Side-chain swaps in a minibinder against ribonuclease VapC

The target is ribonuclease VapC from Verrucomicrobiota, possibly a single domain of the full protein. The binding site combines helix and loop residues. It includes the acidic Asp31, Asp57 and Asp60, a largely nonpolar stretch from Cys61 to Leu68, and the polar Asn70.

Target sequence: MILIDSCIYIEHLRAGRDPAQVFAPYAQRHDLATCGVIRCEVIRGMRTPKARRALADYMDCLLYIPTLNNVWEAAEEVLWQTDRAGFKIPVTDAIIAVCAMKAGGAVLTKDKHFKAIPGLRVFEEFPG

Starting binder sequence: MSEEEKLNNLKEIADKLVNLVARYLGEGKAKPYFRQARRLFKTPKSYKFAKKRIKHLIMRAKIEADDLSEEDKEEFRKELEKILEEVQ

Predicted complex (target, then binder):
């Protein structure tokens, strides 16, 4: 499974590309996923109610990874450890990373912060 | 089996899933499952698309099981596997 980070959606949207169409070829071979933080970050950027509804409807088709208490607890530990190792990581990135790891998946992102998180599989482009 | 018959079977499976989520996780947590299942079958869909959407709801439910006591978690996941086998 692949959790698609906000920056990937935003990159395509800024280029005038529809994320639903861009991701469609990879949905046959992978379970594409989302979570609450990613939905918030992507949906807040929609400029009209119609665009907001269309994107939310698409994201409703993805595997939803809920942000349970154990995600918050693990992210707290991740952030403390990465700070001690000299890496300043946004809280939202830690939540996204932990959601992916607890679901046994990887993160698709171009954000280098994710590389500082031990045990996380990171793709910069869709595999395969 | 016809595509219509396969889609009707998926609809029954989705109803079982929604009821199972409501029983173990509560009515509030079941609402998104009910809404997405209703939406899925409101318009024509291919069996392949509908099957994947139902499998995603089952995968979501397995993750939400982490909030349950160990005994309820084991029982709920066992029931989810039975439902998943019916999707095959």

The 88-residue minibinder faces this site with its second and third helices. All structures and effects on binding described here are computed predictions, not measurements. Each trial makes one swap in the running best, which is initially the starting binder.

In trial 1, glutamate in place of binder Arg39 gives a binder predicted to be far looser than the running best. The arginine, on helix 2, forms salt bridges with target Asp57 and Asp60, whereas the variant has no reliable bound position. Reversing the charge probably turns attraction to these two carboxylates into repulsion. Arg39 stays.

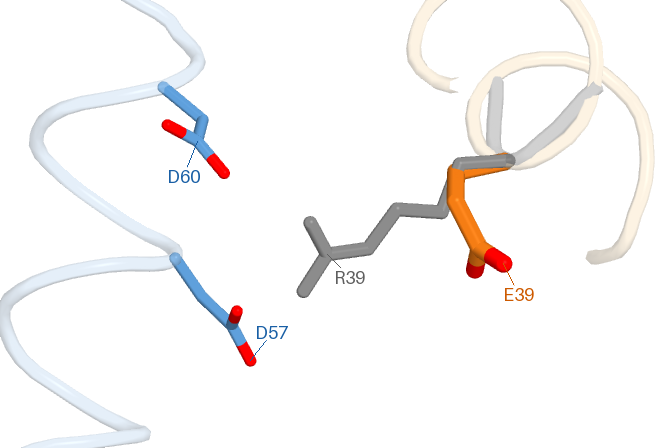
Glutamate in place of Arg39, overlaid on the earlier pose by target Asp57 and Asp60, with the old side chain gray, the new one orange and target residues blue. Only one of the repeated predictions is pictured each time, with dashes for its possible hydrogen bonds; only those that persist from model to model count as bonds in the text.

In trial 2, the predicted binding outcome for glutamate in place of binder Asp67 is a gain. The aspartate, on helix 3, only grazes target Leu68, while the glutamate rests against it. The charge is unchanged, so the likely benefit is the extra methylene group, which adds reach and a little nonpolar surface to meet the leucine. The Glu67 variant becomes the running best.

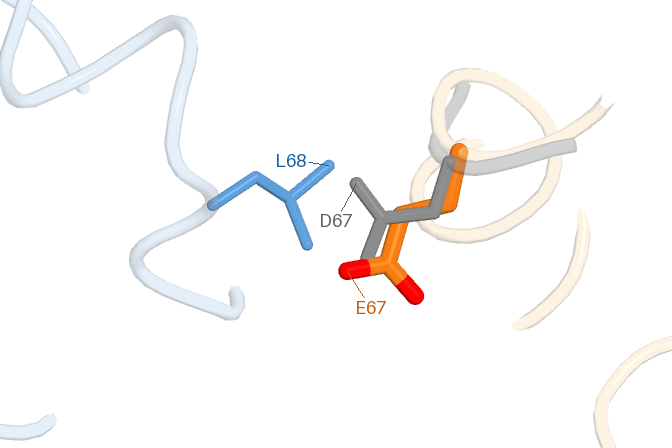
Glutamate in place of Asp67, with target Leu68.

For the trial 3 variant, with valine in place of binder Arg60, the computed strength of binding shrinks sharply. The arginine, on helix 3, lies against target Tyr64, but the valine meets Pro66 instead and the binder shifts. Binder Ile63 gains a contact with target Ala103. Meanwhile, binder Arg39 loses its salt bridge to target Asp57, Lys52 its hydrogen bond to the target Ala27 backbone, and Arg53 its packing against target Cys61. A short, branched side chain apparently cannot hold the original arrangement, and the swap is dropped.

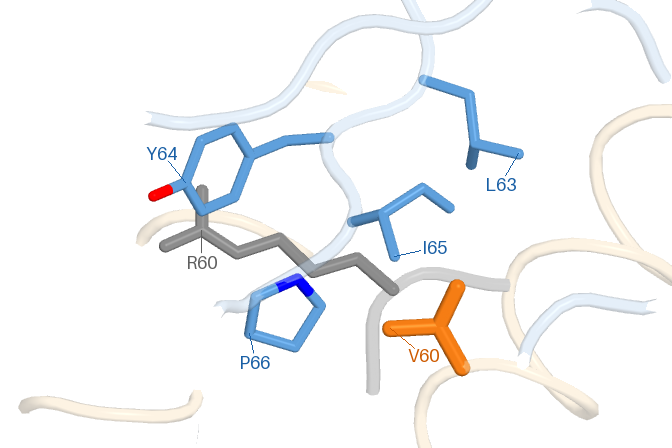
Valine in place of Arg60, with target Leu63, Tyr64, Ile65 and Pro66.

In trial 4, tyrosine in place of binder His56 is expected to strengthen binding. The histidine, on helix 3, hydrogen-bonds to target Asp31 and the Cys61 backbone, and touches Leu63. Tyrosine gives up the backbone bond, keeps a bond to Asp31, and packs against Asp31, Leu62 and Leu63. Broader coverage of these loop residues by the larger ring plausibly outweighs the lost bond. Tyr56 joins Glu67 in the running best.

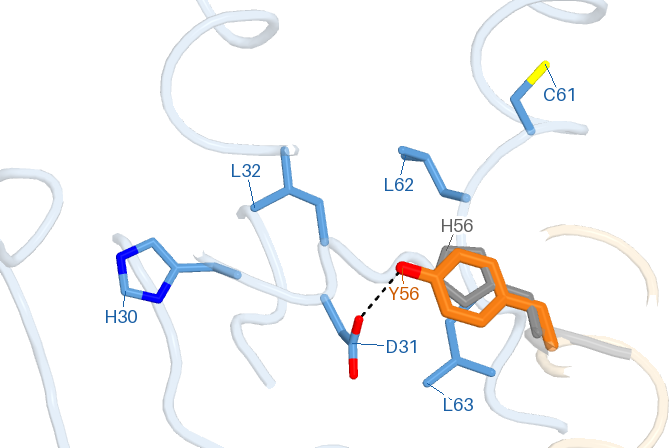
Tyrosine in place of His56, with target Asp31, Cys61, Leu62 and Leu63 among the residues drawn.

With lysine in place of binder Arg53 in trial 5, the binder may well hold the target about as before, according to the prediction. In the running best, this helix 3 arginine hydrogen-bonds to the backbone of target Asp60 and leans on Cys61. Lysine keeps the hydrogen bond without the Cys61 contact, which suggests that the guanidinium group is dispensable here. The swap offers no clear advantage and is not kept.

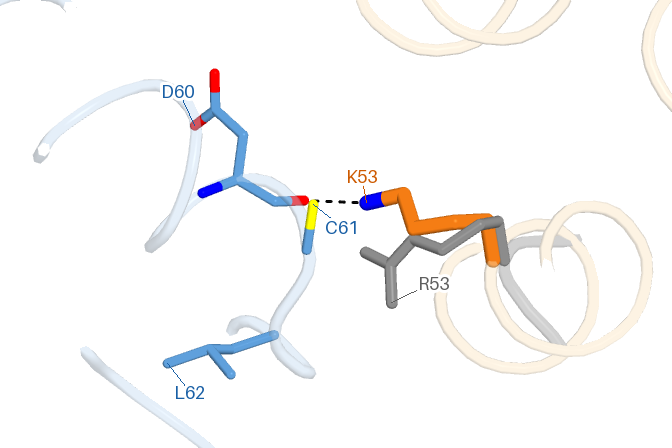
Lysine in place of Arg53, with target Asp60, Cys61 and Leu62.

In trial 6, the modelled interface with isoleucine in place of binder Arg60 is likely far worse than that of the running best. The arginine's contact with target Tyr64 gives way to a complex with no dependable arrangement. Isoleucine is larger than valine but also branches next to the backbone, and it probably cannot lie along the ring as a long, flexible side chain can. Arg60 is retained.

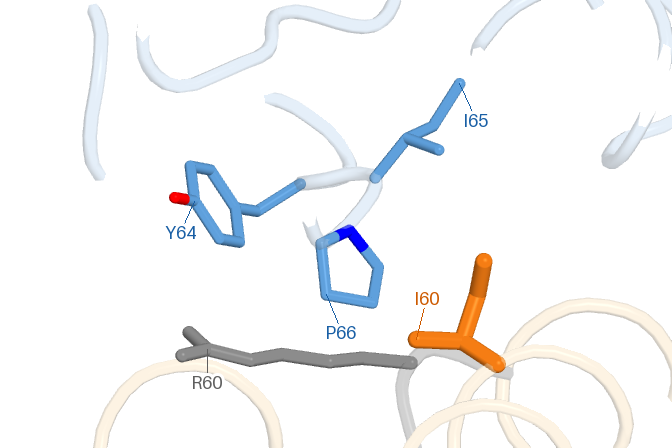
Isoleucine in place of Arg60, with target Tyr64, Ile65 and Pro66.

Trial 7 evaluates glycine in place of binder Asp66, and the resulting binder is predicted to be much looser. The aspartate, on helix 3, hydrogen-bonds to target Asn70, and the variant cannot be placed on the target with confidence. Glycine has no side chain to accept that bond and also makes the backbone more flexible, so either effect could contribute. The swap is discarded.

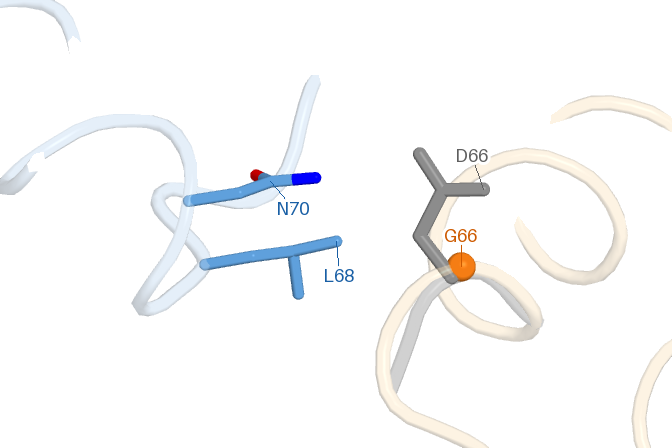
Glycine in place of Asp66, overlaid on the earlier pose by target Leu68 and Asn70.

In trial 8, the computed outcome for histidine in place of binder Asp66 is a large loss of binding. Here too, a complex with a hydrogen bond to target Asn70 is replaced by an uncertain one. Histidine can form hydrogen bonds, but it is bulkier and lacks the negative charge. Together with the glycine result, this suggests a need for the size and chemistry of aspartate, which remains.

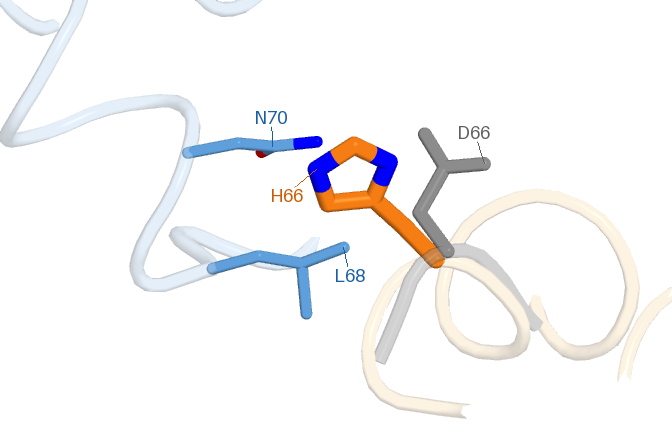
Histidine in place of Asp66, overlaid on the earlier pose by target Leu68 and Asn70.

For the trial 9 variant, with phenylalanine in place of binder Arg35, predicted binding strength falls steeply. In the running best, this arginine sits one turn from Arg39 on helix 2 and also forms a salt bridge with target Asp60. The variant finds no convincing position on the target. An uncharged ring is presumably a poor partner for the carboxylate, and Arg35 is kept.

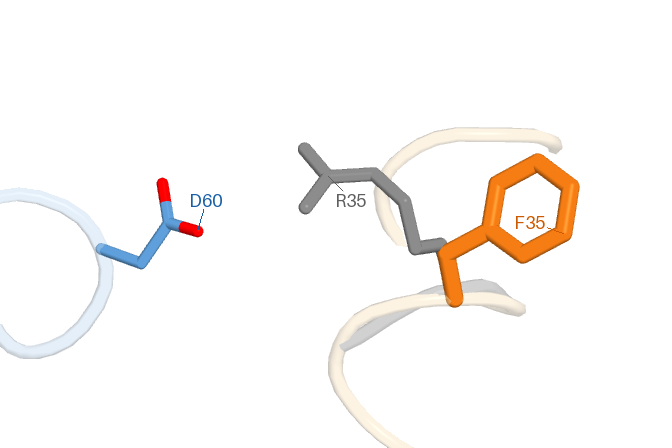
Phenylalanine in place of Arg35, overlaid on the earlier pose by target Asp60.

In trial 10, tyrosine in place of binder Arg60 is expected to weaken binding greatly. An aromatic ring could in principle stack on target Tyr64, where the arginine lies, but no trustworthy bound arrangement emerges. Size alone therefore seems insufficient. Valine, isoleucine and tyrosine all lack arginine's flexibility and positive charge, either of which may favor contact with an aromatic face. The running best is unchanged.

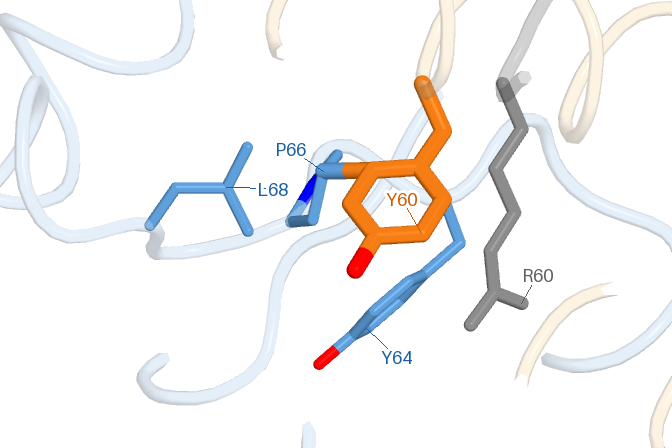
Tyrosine in place of Arg60, with target Tyr64, Pro66 and Leu68.

With glutamine in place of binder Arg53 in trial 11, the modelled binder may well bind the target more avidly. The backbone hydrogen bond moves from target Asp60 to Cys61, and the packing against Cys61, which lysine lost, is preserved. The shorter, neutral amide may simply fit this piece of backbone better, and a positive charge appears unnecessary. Gln53 is carried forward with Tyr56 and Glu67.

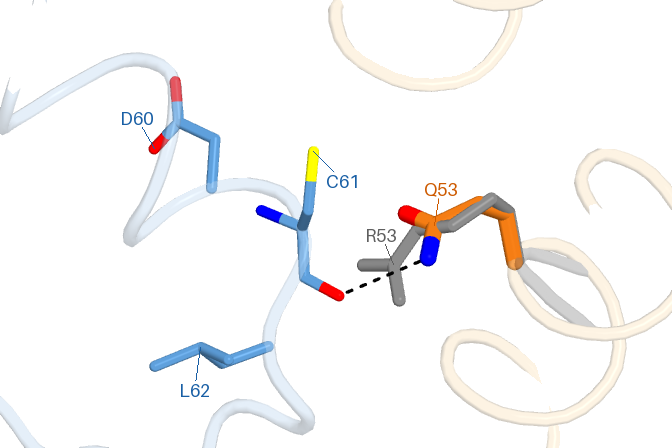
Glutamine in place of Arg53, with target Asp60, Cys61 and Leu62.

In trial 12, the predicted interface with phenylalanine in place of binder Tyr56 is likely about equal to that of the running best. Removing the hydroxyl removes the hydrogen bond to target Asp31, but the ring still sits against Asp31, Leu62 and Leu63. This comparison suggests that tyrosine's advantage over histidine comes mainly from ring packing. Tyr56 stays.

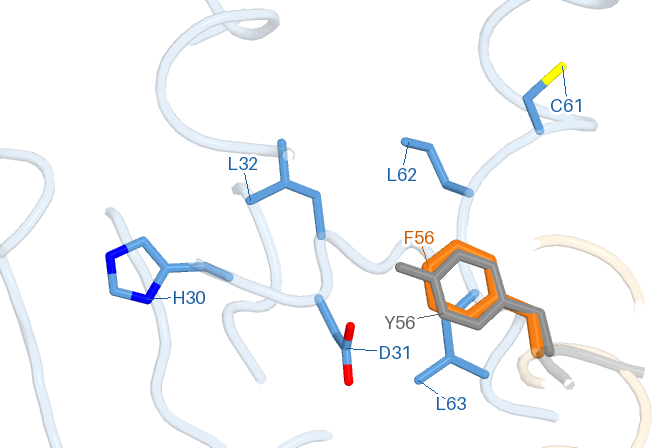
Phenylalanine in place of Tyr56, with target Asp31, Leu62 and Leu63 among the residues drawn.

Trial 13 evaluates glycine in place of binder Ala30, and the resulting binder is computed to be about as tight as the running best. Neither residue makes a consistent contact with the target from this helix 2 position, so losing the methyl group plausibly costs the interface little. The swap is not adopted.

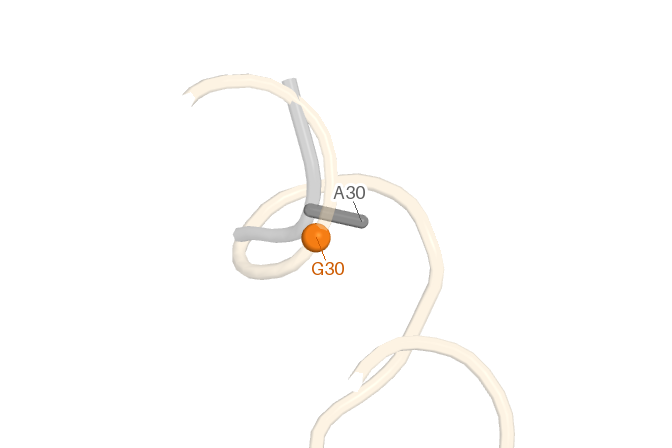
Glycine in place of Ala30, with no target residue close enough to be drawn.

In trial 14, the predicted binding outcome for lysine in place of binder Arg39 is a large loss. The arginine packs against target Asp57 and bridges to both Asp57 and Asp60, whereas lysine makes no lasting contact with the target. Positive charge alone is apparently not enough. The longer reach and broad guanidinium group of arginine probably let it engage two carboxylates at once, and Arg39 is retained.

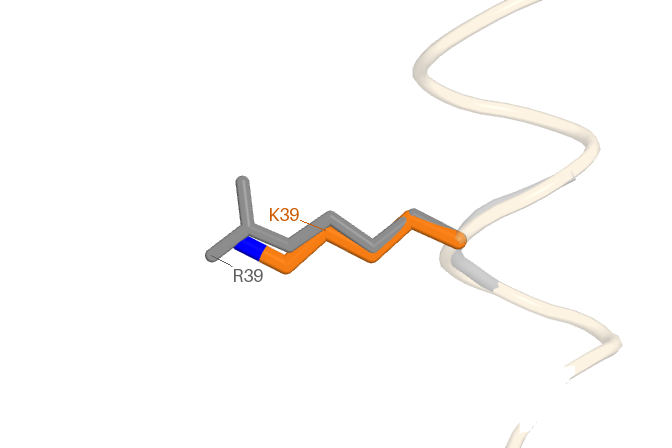
Lysine in place of Arg39, with the old binder overlaid on the new pose and no target residue close enough to be drawn.

For the trial 15 variant, with valine in place of binder Met59, the modelled strength of binding drops markedly. The methionine, on helix 3, rests on target Leu63. Valine touches both Leu63 and Ile65, but with the binder in a different orientation, so the added contact is not simply a bonus. The long, unbranched methionine probably fills this space in a way that valine cannot. The swap is dropped.

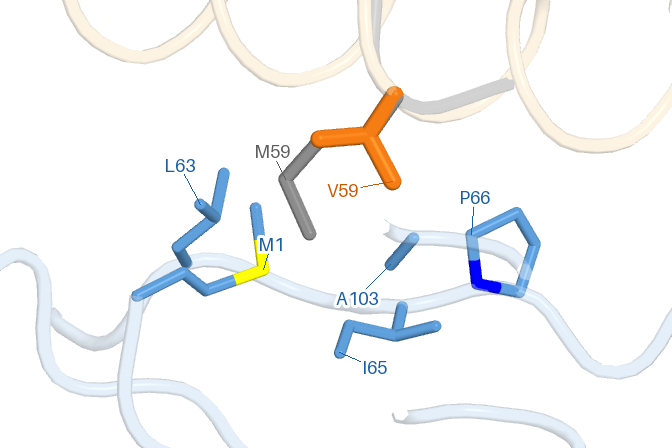
Valine in place of Met59, with the old binder overlaid on the new pose and target Leu63, Ile65 and Pro66 among the residues drawn.

In trial 16, lysine in place of binder Glu67 is expected to weaken binding severely. The glutamate lies against target Leu68, while the variant has no well-defined bound position. Lysine also has methylene groups to offer a leucine, so that contact does not explain the result. Charge may matter, since both acidic residues tried here support a complex. Glu67 remains.

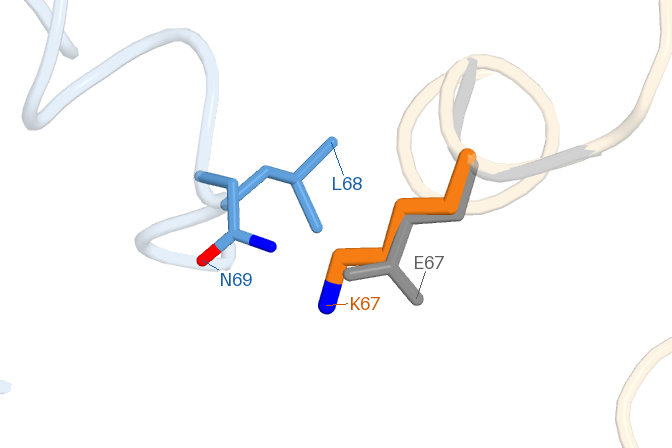
Lysine in place of Glu67, overlaid on the earlier pose by target Leu68 and Asn69.

The overall best is the trial 11 design, which carries glutamine in place of Arg53, tyrosine in place of His56 and glutamate in place of Asp67. Its interface is modelled with confidence, and it is predicted to bind far better than the starting binder.

Final binder sequence: MSEEEKLNNLKEIADKLVNLVARYLGEGKAKPYFRQARRLFKTPKSYKFAKKQIKYLIMRAKIEADELSEEDKEEFRKELEKILEEVQ

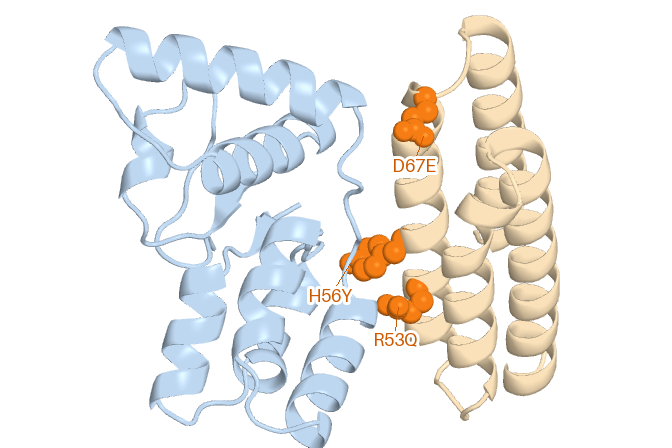
The whole final complex, with the target pale blue, the binder pale orange and the side chains that differ from the start as orange spheres.

Against this target, the predictions favor arginines at binder positions 35 and 39, facing the acidic patch of target Asp57 and Asp60. Along helix 3, they favor glutamine at 53 for target Cys61, a tyrosine or phenylalanine ring at 56 for Asp31, Leu62 and Leu63, methionine at 59 for Leu63, and arginine at 60 for Tyr64. Farther along, they favor aspartate at 66 for target Asn70 and glutamate at 67 for Leu68. Binder Lys52 bonds to the target Ala27 backbone, and binder Ile63 and Glu64 rest on target Pro66, although no trial tests these three.

The swaps to avoid, on these predictions, are glutamate or even lysine at 39, phenylalanine at 35, valine at 59, branched or aromatic replacements at 60, glycine or histidine at 66, and lysine at 67. The favored binder keeps its salt bridges and long side chains while fitting more closely against the target stretch from Cys61 to Leu68.